The target was a polymerase nucleotidyl transferase domain-containing protein from Candidatus Niyogibacteria.

Target sequence: MLTEDQIKYLATIPDNQKVAVKPFNPRGLCVAKQIIADIKSVEPDLKVILLGSLPLGISGQEDIDIDAFCIKSEQPKHFDNFKKLFGEPSRRGKNSIGWDFQKEGFGVSVWLTDPTAETTKAQVRVFGLLKNNPDLLREYEGIKEMTKNLSYKEYQTKKYEFYNRILGL

Starting minibinder sequence: MRNRFGEDLDLDKRYDFEIHLDNGKVVDVHVTLRKLGAAMSAVAKEENEEVKSVTVRTPEGPVRVYQERRQ

A model of the two together, with the target as the first chain:
């Protein structure tokens, strides 16, 4: 069962969009570390984490998902530093500001995001469960393998159903 | 994890969406949010183009609801 926010996100994706699942590429960790270092150089006090398949060492879409934690009301104070690093934001969410770009063949999403938001807490919790539970990680990787030839919507739907199940939702 | 929808839109309400294509063309559609993905695909097929971004018109101005990953 999908949440309303998950359904709304999927509704904005073209029905014909395809997914490209690729083997784990450890070069992505080096690229991610550099981006995090760039952020820390101007925001040494923000907590910055790497999420997604890359730090889990599993297959993915060669993307890099970086979150810098900042309560929503404080985000304007940090915006200019992120704009200097990454330019104009590509997206704004309820509790976050996002920058999407390509670096060394990897699709990068950098988020300045509120760690108290329920959606942020859910993302962090899913990551922790996968990192700490090898059986869950194997199941997750199996889902990605079984859906790799479907549309992006179908692939992402199965991932969301999995996330919701392991969170007890 | 890209579950960060920013607008509180109703899935079954009709909205005015601007579909911006890679060639610069903008196609207006009036559909429900639930049907937006199908409309985007239909426009892309009809125009033989890729969708670059989509905005929705709101009383407060246009709001981006889809953006292709660039560069």
């Amino acid at each position: 069962m999908l949440t309303e926010d998950q359904i709304k996100y999927l509704a904005t994706i073209p029905d014909n969009q395809k997914v490209a699942v690729k083997p784990f590429n450890p070069r992505g960790l080096c690229v991610a570390k550099q981006i995090i270092a760039d952020i820390k150089s101007v925001e040494p006090d923000l907590k910055v984490i790497l999420l997604g398949s890359l730090p889990l060492g599993i297959s993915g879409q060669e993307d890099i998902d970086i979150d810098a934690f900042c309560i929503k009301s404080e985000q304007p104070k940090h915006f200019d530093n992120f704009k200097k690093l990454f330019g104009e934001p590509s997206r704004r969410g309820k509790n976050s500001i996002g920058w999407d770009f390509q670096k060394e063949g990897f699709g990068v999403s950098v988020w300045l995001t509120d760690p108290t938001a329920e959606t942020t807490k859910a993302q962090v919790r899913v990551f922790g469960l996968l990192k700490n539970n090898p059986d869950l990680l194997r199941e997750y990787e199996g889902i990605k393998e079984m859906t790799k030839n479907l549309s992006y919507k179908e692939y992402q739907t199965k991932k969301y159903e999995f996330y919701n199940r392991i969170l007890g939702l | 994890m890209r579950n960060r929808f920013g607008e509180d839109l109703d899935l079954d309400k009709r909205y005015d969406f601007e579909i911006h294509l890679d060639n610069g063309k903008v196609v207006d559609v009036h559909v429900t949010l639930r049907k937006l993905g199908a409309a985007m695909s239909a426009v892309a097929k009809e125009e033989n183009e890729e969708v670059k971004s989509v905005t929705v018109r709101t009383p407060e101005g246009p709001v981006r609801v889809y953006q292709e990953r660039r560069q």

However plausible they seem, the structures and binding effects described here were all computed, and none was measured.

The first step was S41->N, in the binder's helix, where serine hydrogen-bonded to the target's D15 backbone and to N16. After this substitution, the binder showed a large loss in predicted affinity relative to the starting design, which remained the reference. No reliable bound arrangement emerged; perhaps asparagine was too large to sit so close to the target loop.

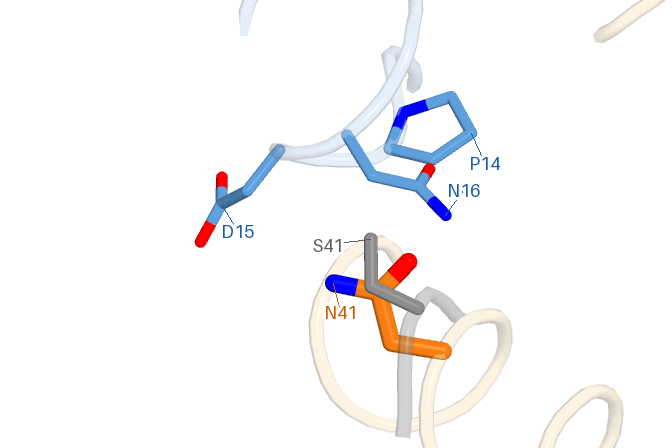
S41->N beside target P14, D15 and N16, with the old side chain gray, the new one orange and target residues blue. Throughout, dashed lines are the polar contacts of just the one model drawn; the description keeps to bonds found in a majority of the models.

G37->M altered a glycine one helical turn away, whose backbone hydrogen-bonded with those of target A11 and D15. All told, the variant was predicted to bind far more weakly. It could not be placed on the target with confidence. Such close approach between backbones probably left no room for a long side chain.

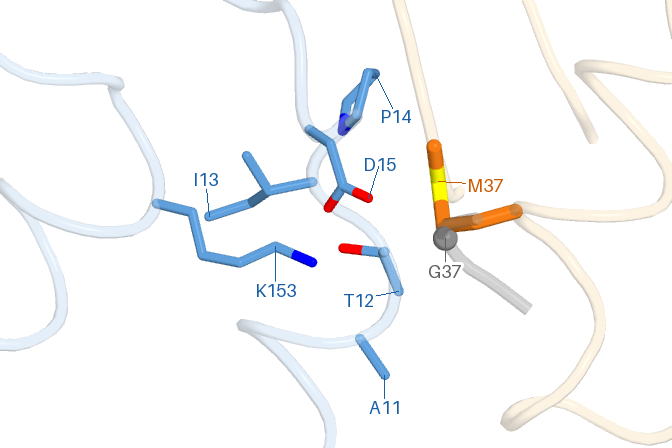
G37->M near target A11, T12, P14 and D15.

Next came F5->I/G6->N/R69->I/R70->K. Binder F5 rested on target K8 and T12, and R69 bonded to target D100 and S109, while G6 and R70 made only glancing contact. Predicted recognition of the target was about equal to that of the reference, which was retained. I5 met target Y9, N6 met G93 and K70 met Q102, while I69 had no lasting partner. The arginine's bonds were apparently dispensable or compensated.

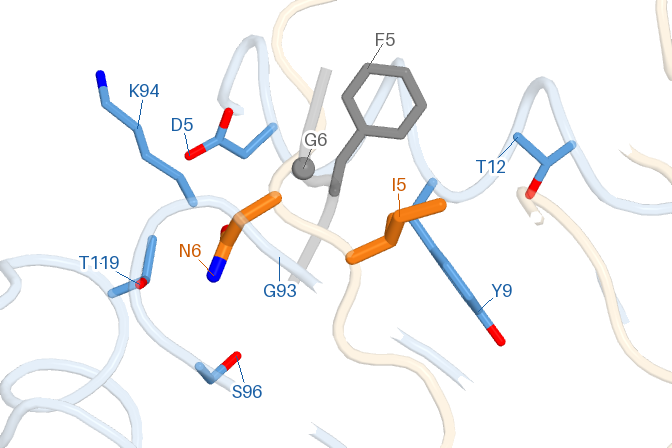
F5->I and G6->N near target Y9, T12, G93 and K94.

L36->F replaced a helix leucine lying against target T12. Against the reference, the variant lost heavily on predicted affinity. Its placement was uncertain, so contacts offered no explanation, though a rigid ring may not have fitted the leucine's space.

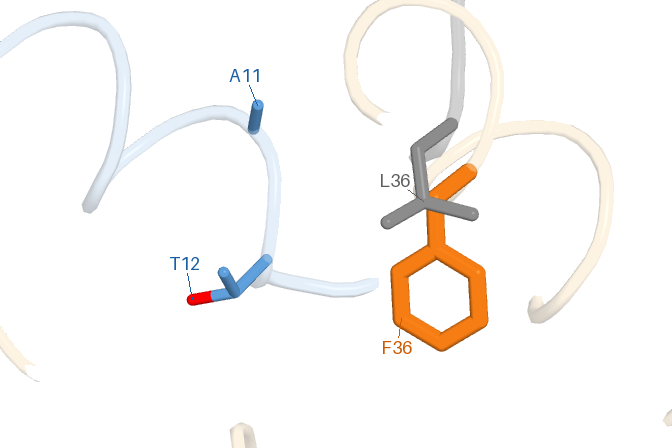
L36->F beside target A11 and T12.

M40->A shortened a helix residue that touched target T12 and P14. After this substitution, the binder showed a large gain in predicted affinity and became the reference. A40 kept only the P14 contact, but binder E7, S41 and V51 now settled against target K94, D15 and P14, respectively, although binder R64 lost a hydrogen bond to target S90. Removing bulk probably let the helix seat more snugly.

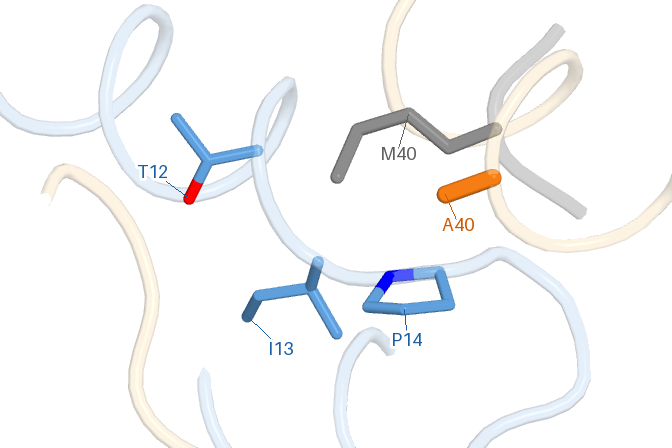
M40->A beside target T12, I13 and P14.

L11->F/E60->D/Y66->E/E68->P followed. Binder L11 lay on target I7 and K8, and Y66 spread across target T12, I13, P14 and Y152; the two glutamates made little or no contact. Overall, the variant was expected to bind much more weakly. The binder shifted: F11 kept only K8, E66 paired with target R91, and P68 met target Y9. Losing the tyrosine's broad packing was a likely cause, though it was not tested alone.

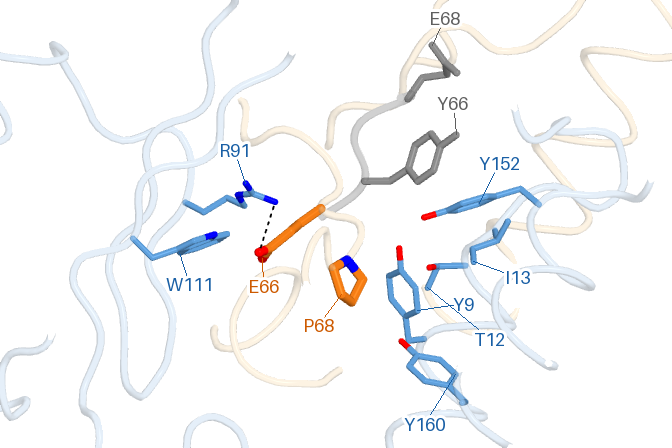
Y66->E and E68->P near target Y9, T12, R91 and Y152.

V63->L lengthened a binder strand residue that just brushed target S90 and R92. Modelled recognition was essentially that of the reference, and valine stayed. Leucine lay against R92, while binder E7 lost contact with target K94, suggesting that extra hydrocarbon here brought no net benefit.

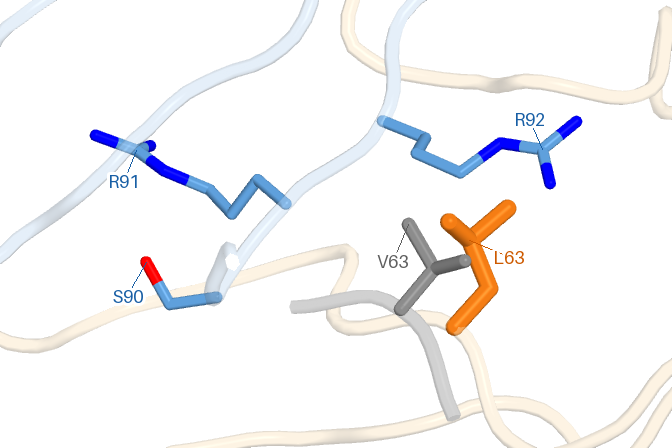
V63->L beside target S90, R91 and R92.

R4->I removed a loop arginine that formed a salt bridge with target D67, leaned on W111 and hydrogen-bonded to Q123. The variant roughly tied with the reference on computed affinity and was not adopted. Isoleucine touched target Y9, R91 and W111, and binder G6 gained a backbone hydrogen bond with target R92. These may have offset the lost polar bonds.

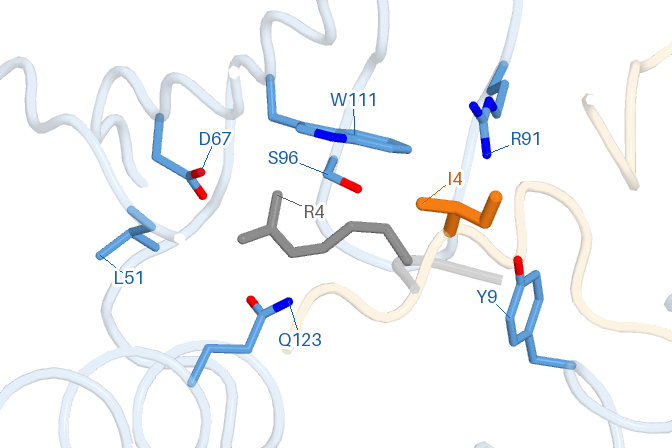
R4->I among target Y9, D67, R91, W111 and Q123.

The next step was L33->N/G37->A/Q67->K/Q71->R. Binder L33 covered target K8 and A11, G37 bonded to the target backbone, Q67 grazed target R91, and Q71 hydrogen-bonded to target E62. After these substitutions, predicted affinity fell far below that of the reference. No dependable complex was obtained. Crowding at position 37 would agree with the earlier methionine result, but any of the four changes could have contributed.

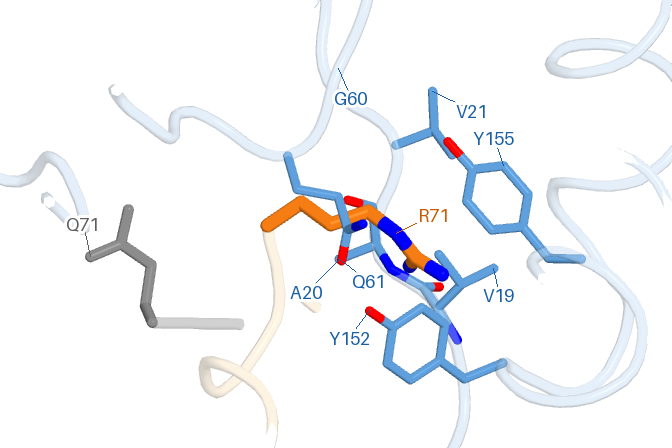
Q71->R near target V19, Q61 and Y152, with the variant laid onto the earlier design's pose.

R4->K kept the charge of the arginine that engaged target D67, W111 and Q123. On balance, the variant was predicted to bind much as before, and the reference stood. Lysine retained only the W111 contact, again suggesting that the salt bridge added little.

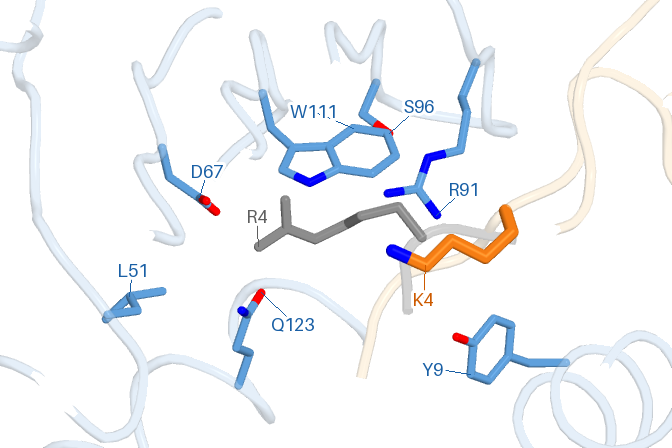
R4->K among target D67, W111 and Q123.

V63->T put a hydroxyl on the strand residue that skimmed target S90 and R92. Predicted recognition improved, and this variant became the reference. Threonine hydrogen-bonded to the R92 backbone, and binder M1 gained contact with target A122. Threonine likely helped by keeping valine's strand-favoring branched shape while offering the target backbone a polar partner.

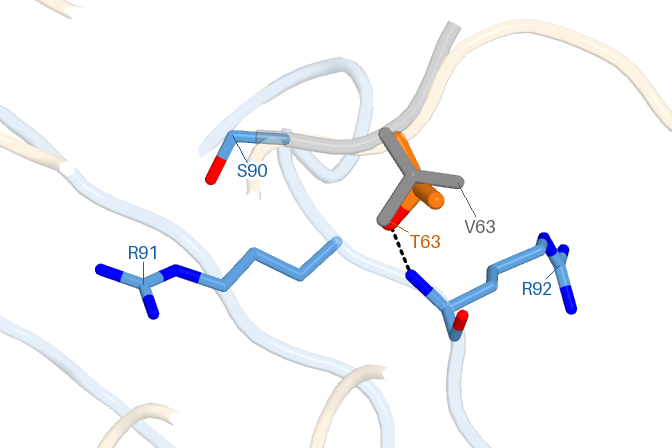
V63->T beside target S90, R91 and R92.

V65->L changed a residue in the same strand that touched target T12 and hydrogen-bonded to it through its own backbone. Against the reference, the variant about tied on predicted affinity and was set aside. Leucine kept the packing without the hydrogen bond, so either aliphatic side chain seemed adequate.

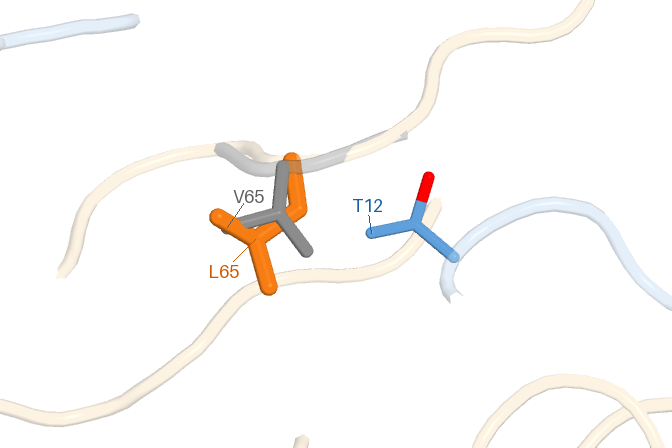
V65->L beside target T12.

In F5->L/E7->Y/L33->I/R34->E, only L33 had a firm contact beforehand, with target K8; binder F5 now just skirted target G93 and K94, as E7 did R92 and R34 did A11. After these substitutions, the binder showed a loss in predicted affinity. I33 added target T12, the other three stayed peripheral, and binder L11 lost target I7. Isoleucine suits helices less well than leucine, but the contacts identified no clear cause.

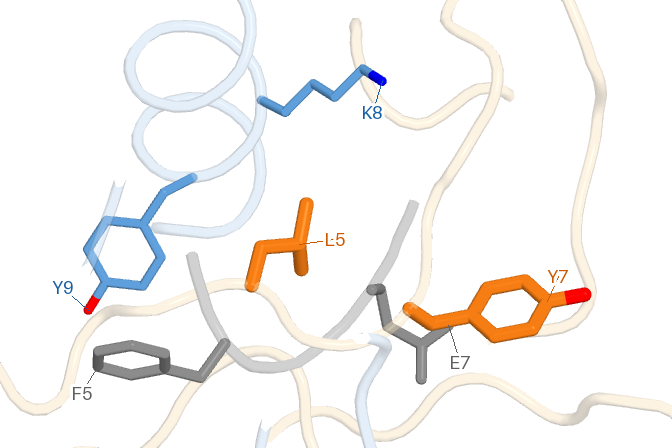
F5->L and E7->Y near target K8 and Y9, with the old binder laid onto the new pose.

R2->L/E7->A/L33->Y/L36->M came next. Binder R2 formed a salt bridge with target D63 and lay on D65 and W111; E7 was marginal, while L33 and L36 touched target K8 and T12, respectively. Taken together, the changes made modelled binding far weaker. L2 moved to target Q123 and Y163, and binder M1 lost target A122 and Y163. Y33 spanned target K8, A11 and T12, and M36 kept T12. Either the lost charge pair or a crowded helix face could have been responsible.

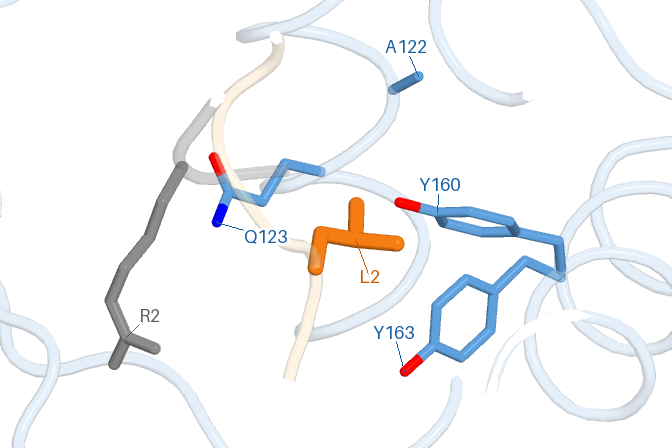
R2->L near target A122, Q123, Y160 and Y163, with the old binder laid onto the new pose.

R4->Y revisited an arginine that, in this reference, merely grazed target T119. Expected recognition was about level with the reference, which was kept. Tyrosine lay against target Y9 and W111 without evident benefit, consistent with a tolerant loop position.

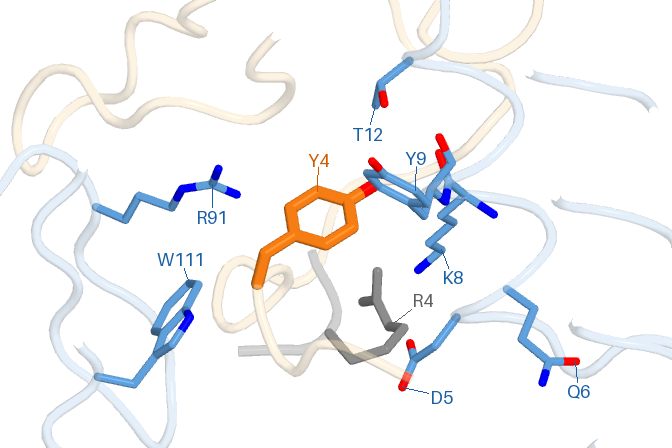
R4->Y near target Y9, R91 and W111.

R4->V/S41->A/V65->L/R69->E combined loop, helix and strand changes. Binder R4 hardly reached the target, S41 hydrogen-bonded to target D15 and N16, and V65 sat on target T12. R69 bonded to target D63 and S109 but lay near the like charge of R91. Against the reference, the variant won on predicted affinity, and all four substitutions were carried forward.

The binder shifted, with V4 on target T119 and Q123, A41 on D15 and N16, L65 on T12, and E69 on Q61. Binder M1 gained a backbone hydrogen bond to target D65 and contact with W111, while R2 bonded to the target's G107 backbone. Relief of charge repulsion and a reseated N-terminus may have helped, but no single substitution could be credited.

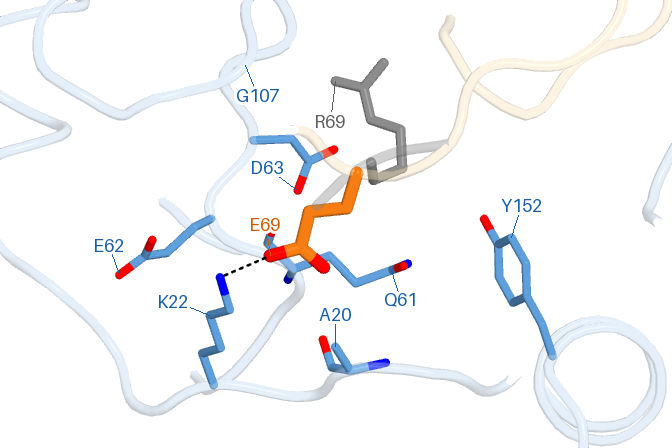
R69->E near target K22, Q61, E62 and D63.

F5->L was then tried alone, with the phenylalanine now nestled against target D5, K8, Y9 and T12. After the substitution, the binder showed lower computed affinity than the reference. Leucine reached only K8, and binder M1 and R2 traded their newly gained contacts for others. In this arrangement, the broad ring probably anchored the binder's loop to the target helix.

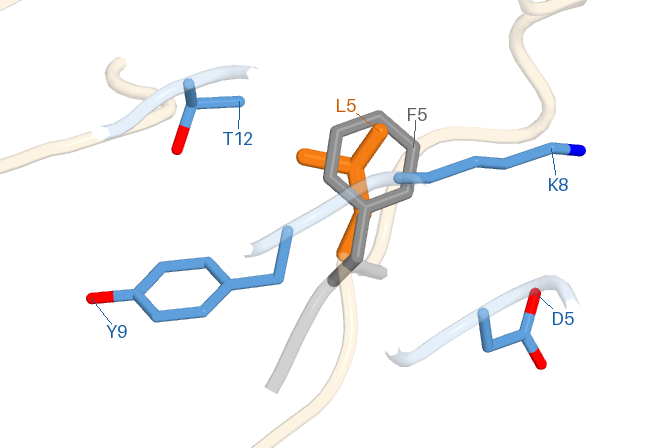
F5->L beside target D5, K8, Y9 and T12.

A44->Y enlarged a helix residue in light contact with target N16. All told, the variant was predicted to bind far less tightly. Tyrosine pressed on N16, while binder M1 lost target D65 and W111, and N3 lost its hydrogen bond to target Y9. The added bulk may have disturbed the fit well beyond the helix.

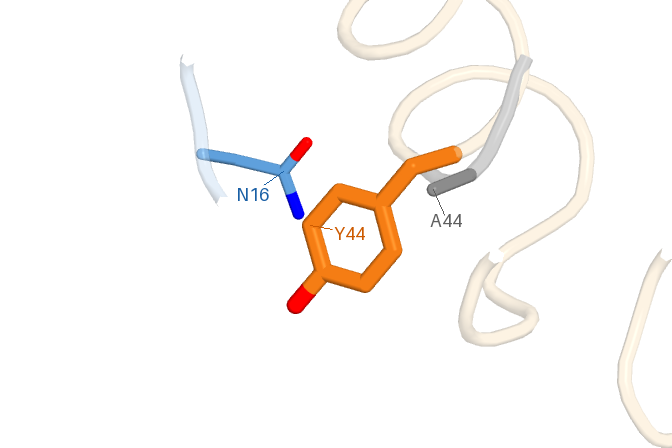
A44->Y beside target N16.

R64->E reversed the charge of a strand residue that paired backbones with target S90 and formed a salt bridge with D100. Predicted recognition was far poorer than in the reference. Glutamate still touched S90 but lacked the backbone bond and sat near the negative D100. Turning attraction into repulsion was the likeliest explanation.

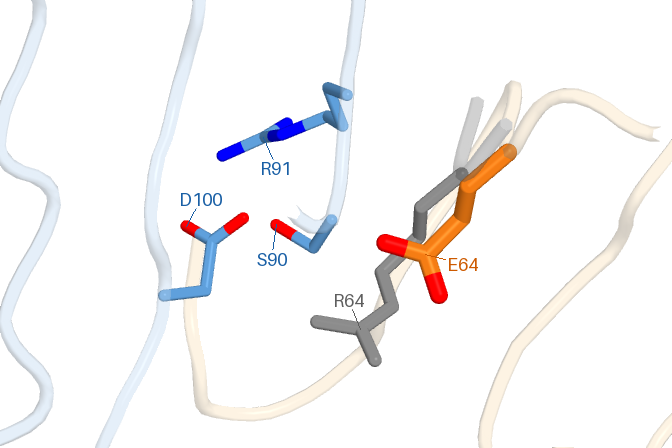
R64->E beside target S90, R91 and D100.

The best design overall carried R4->V/M40->A/S41->A/V63->T/V65->L/R69->E. Its interface was modelled with confidence, and it was predicted to bind far better than the starting design.

Final sequence: MRNVFGEDLDLDKRYDFEIHLDNGKVVDVHVTLRKLGAAAAAVAKEENEEVKSVTVRTPEGPTRLYQEERQ

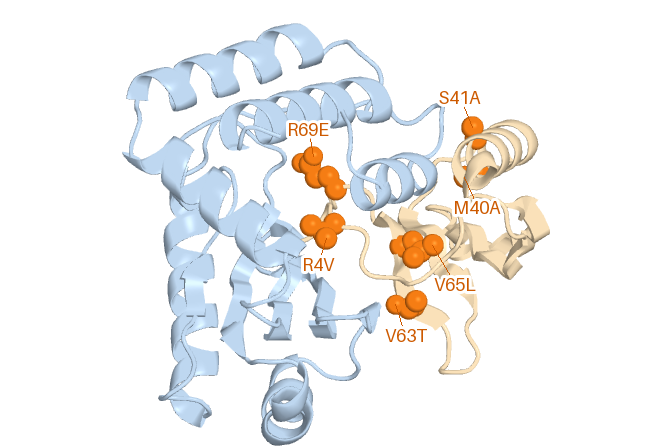
The whole final complex, with the target pale blue, the binder pale orange and side chains differing from the start as orange spheres.

The predictions favored, above all, small side chains where the binder's helix met target residues A11 to N16: glycine at 37, alanine at 40 and 44, and alanine or serine at 41. Around them, binder L36 and an aliphatic residue at 65 covered target T12. Aromatic rings appeared useful at 5, against the target's N-terminal helix, and at 66, over target T12, I13, P14 and Y152, although 66 was changed only in combination.

Along the target's S90 to R92 strand, the predictions favored polar partners: threonine at binder position 63 for the backbone, and arginine at 64 for target D100. Evidence for arginine at 2, near target D63, and glutamate at 69 came only from grouped substitutions, while position 4 accepted varied side chains. The changes to avoid were added bulk on the helix's contact face, removal of well-seated aromatic rings, and a negative charge facing target D100.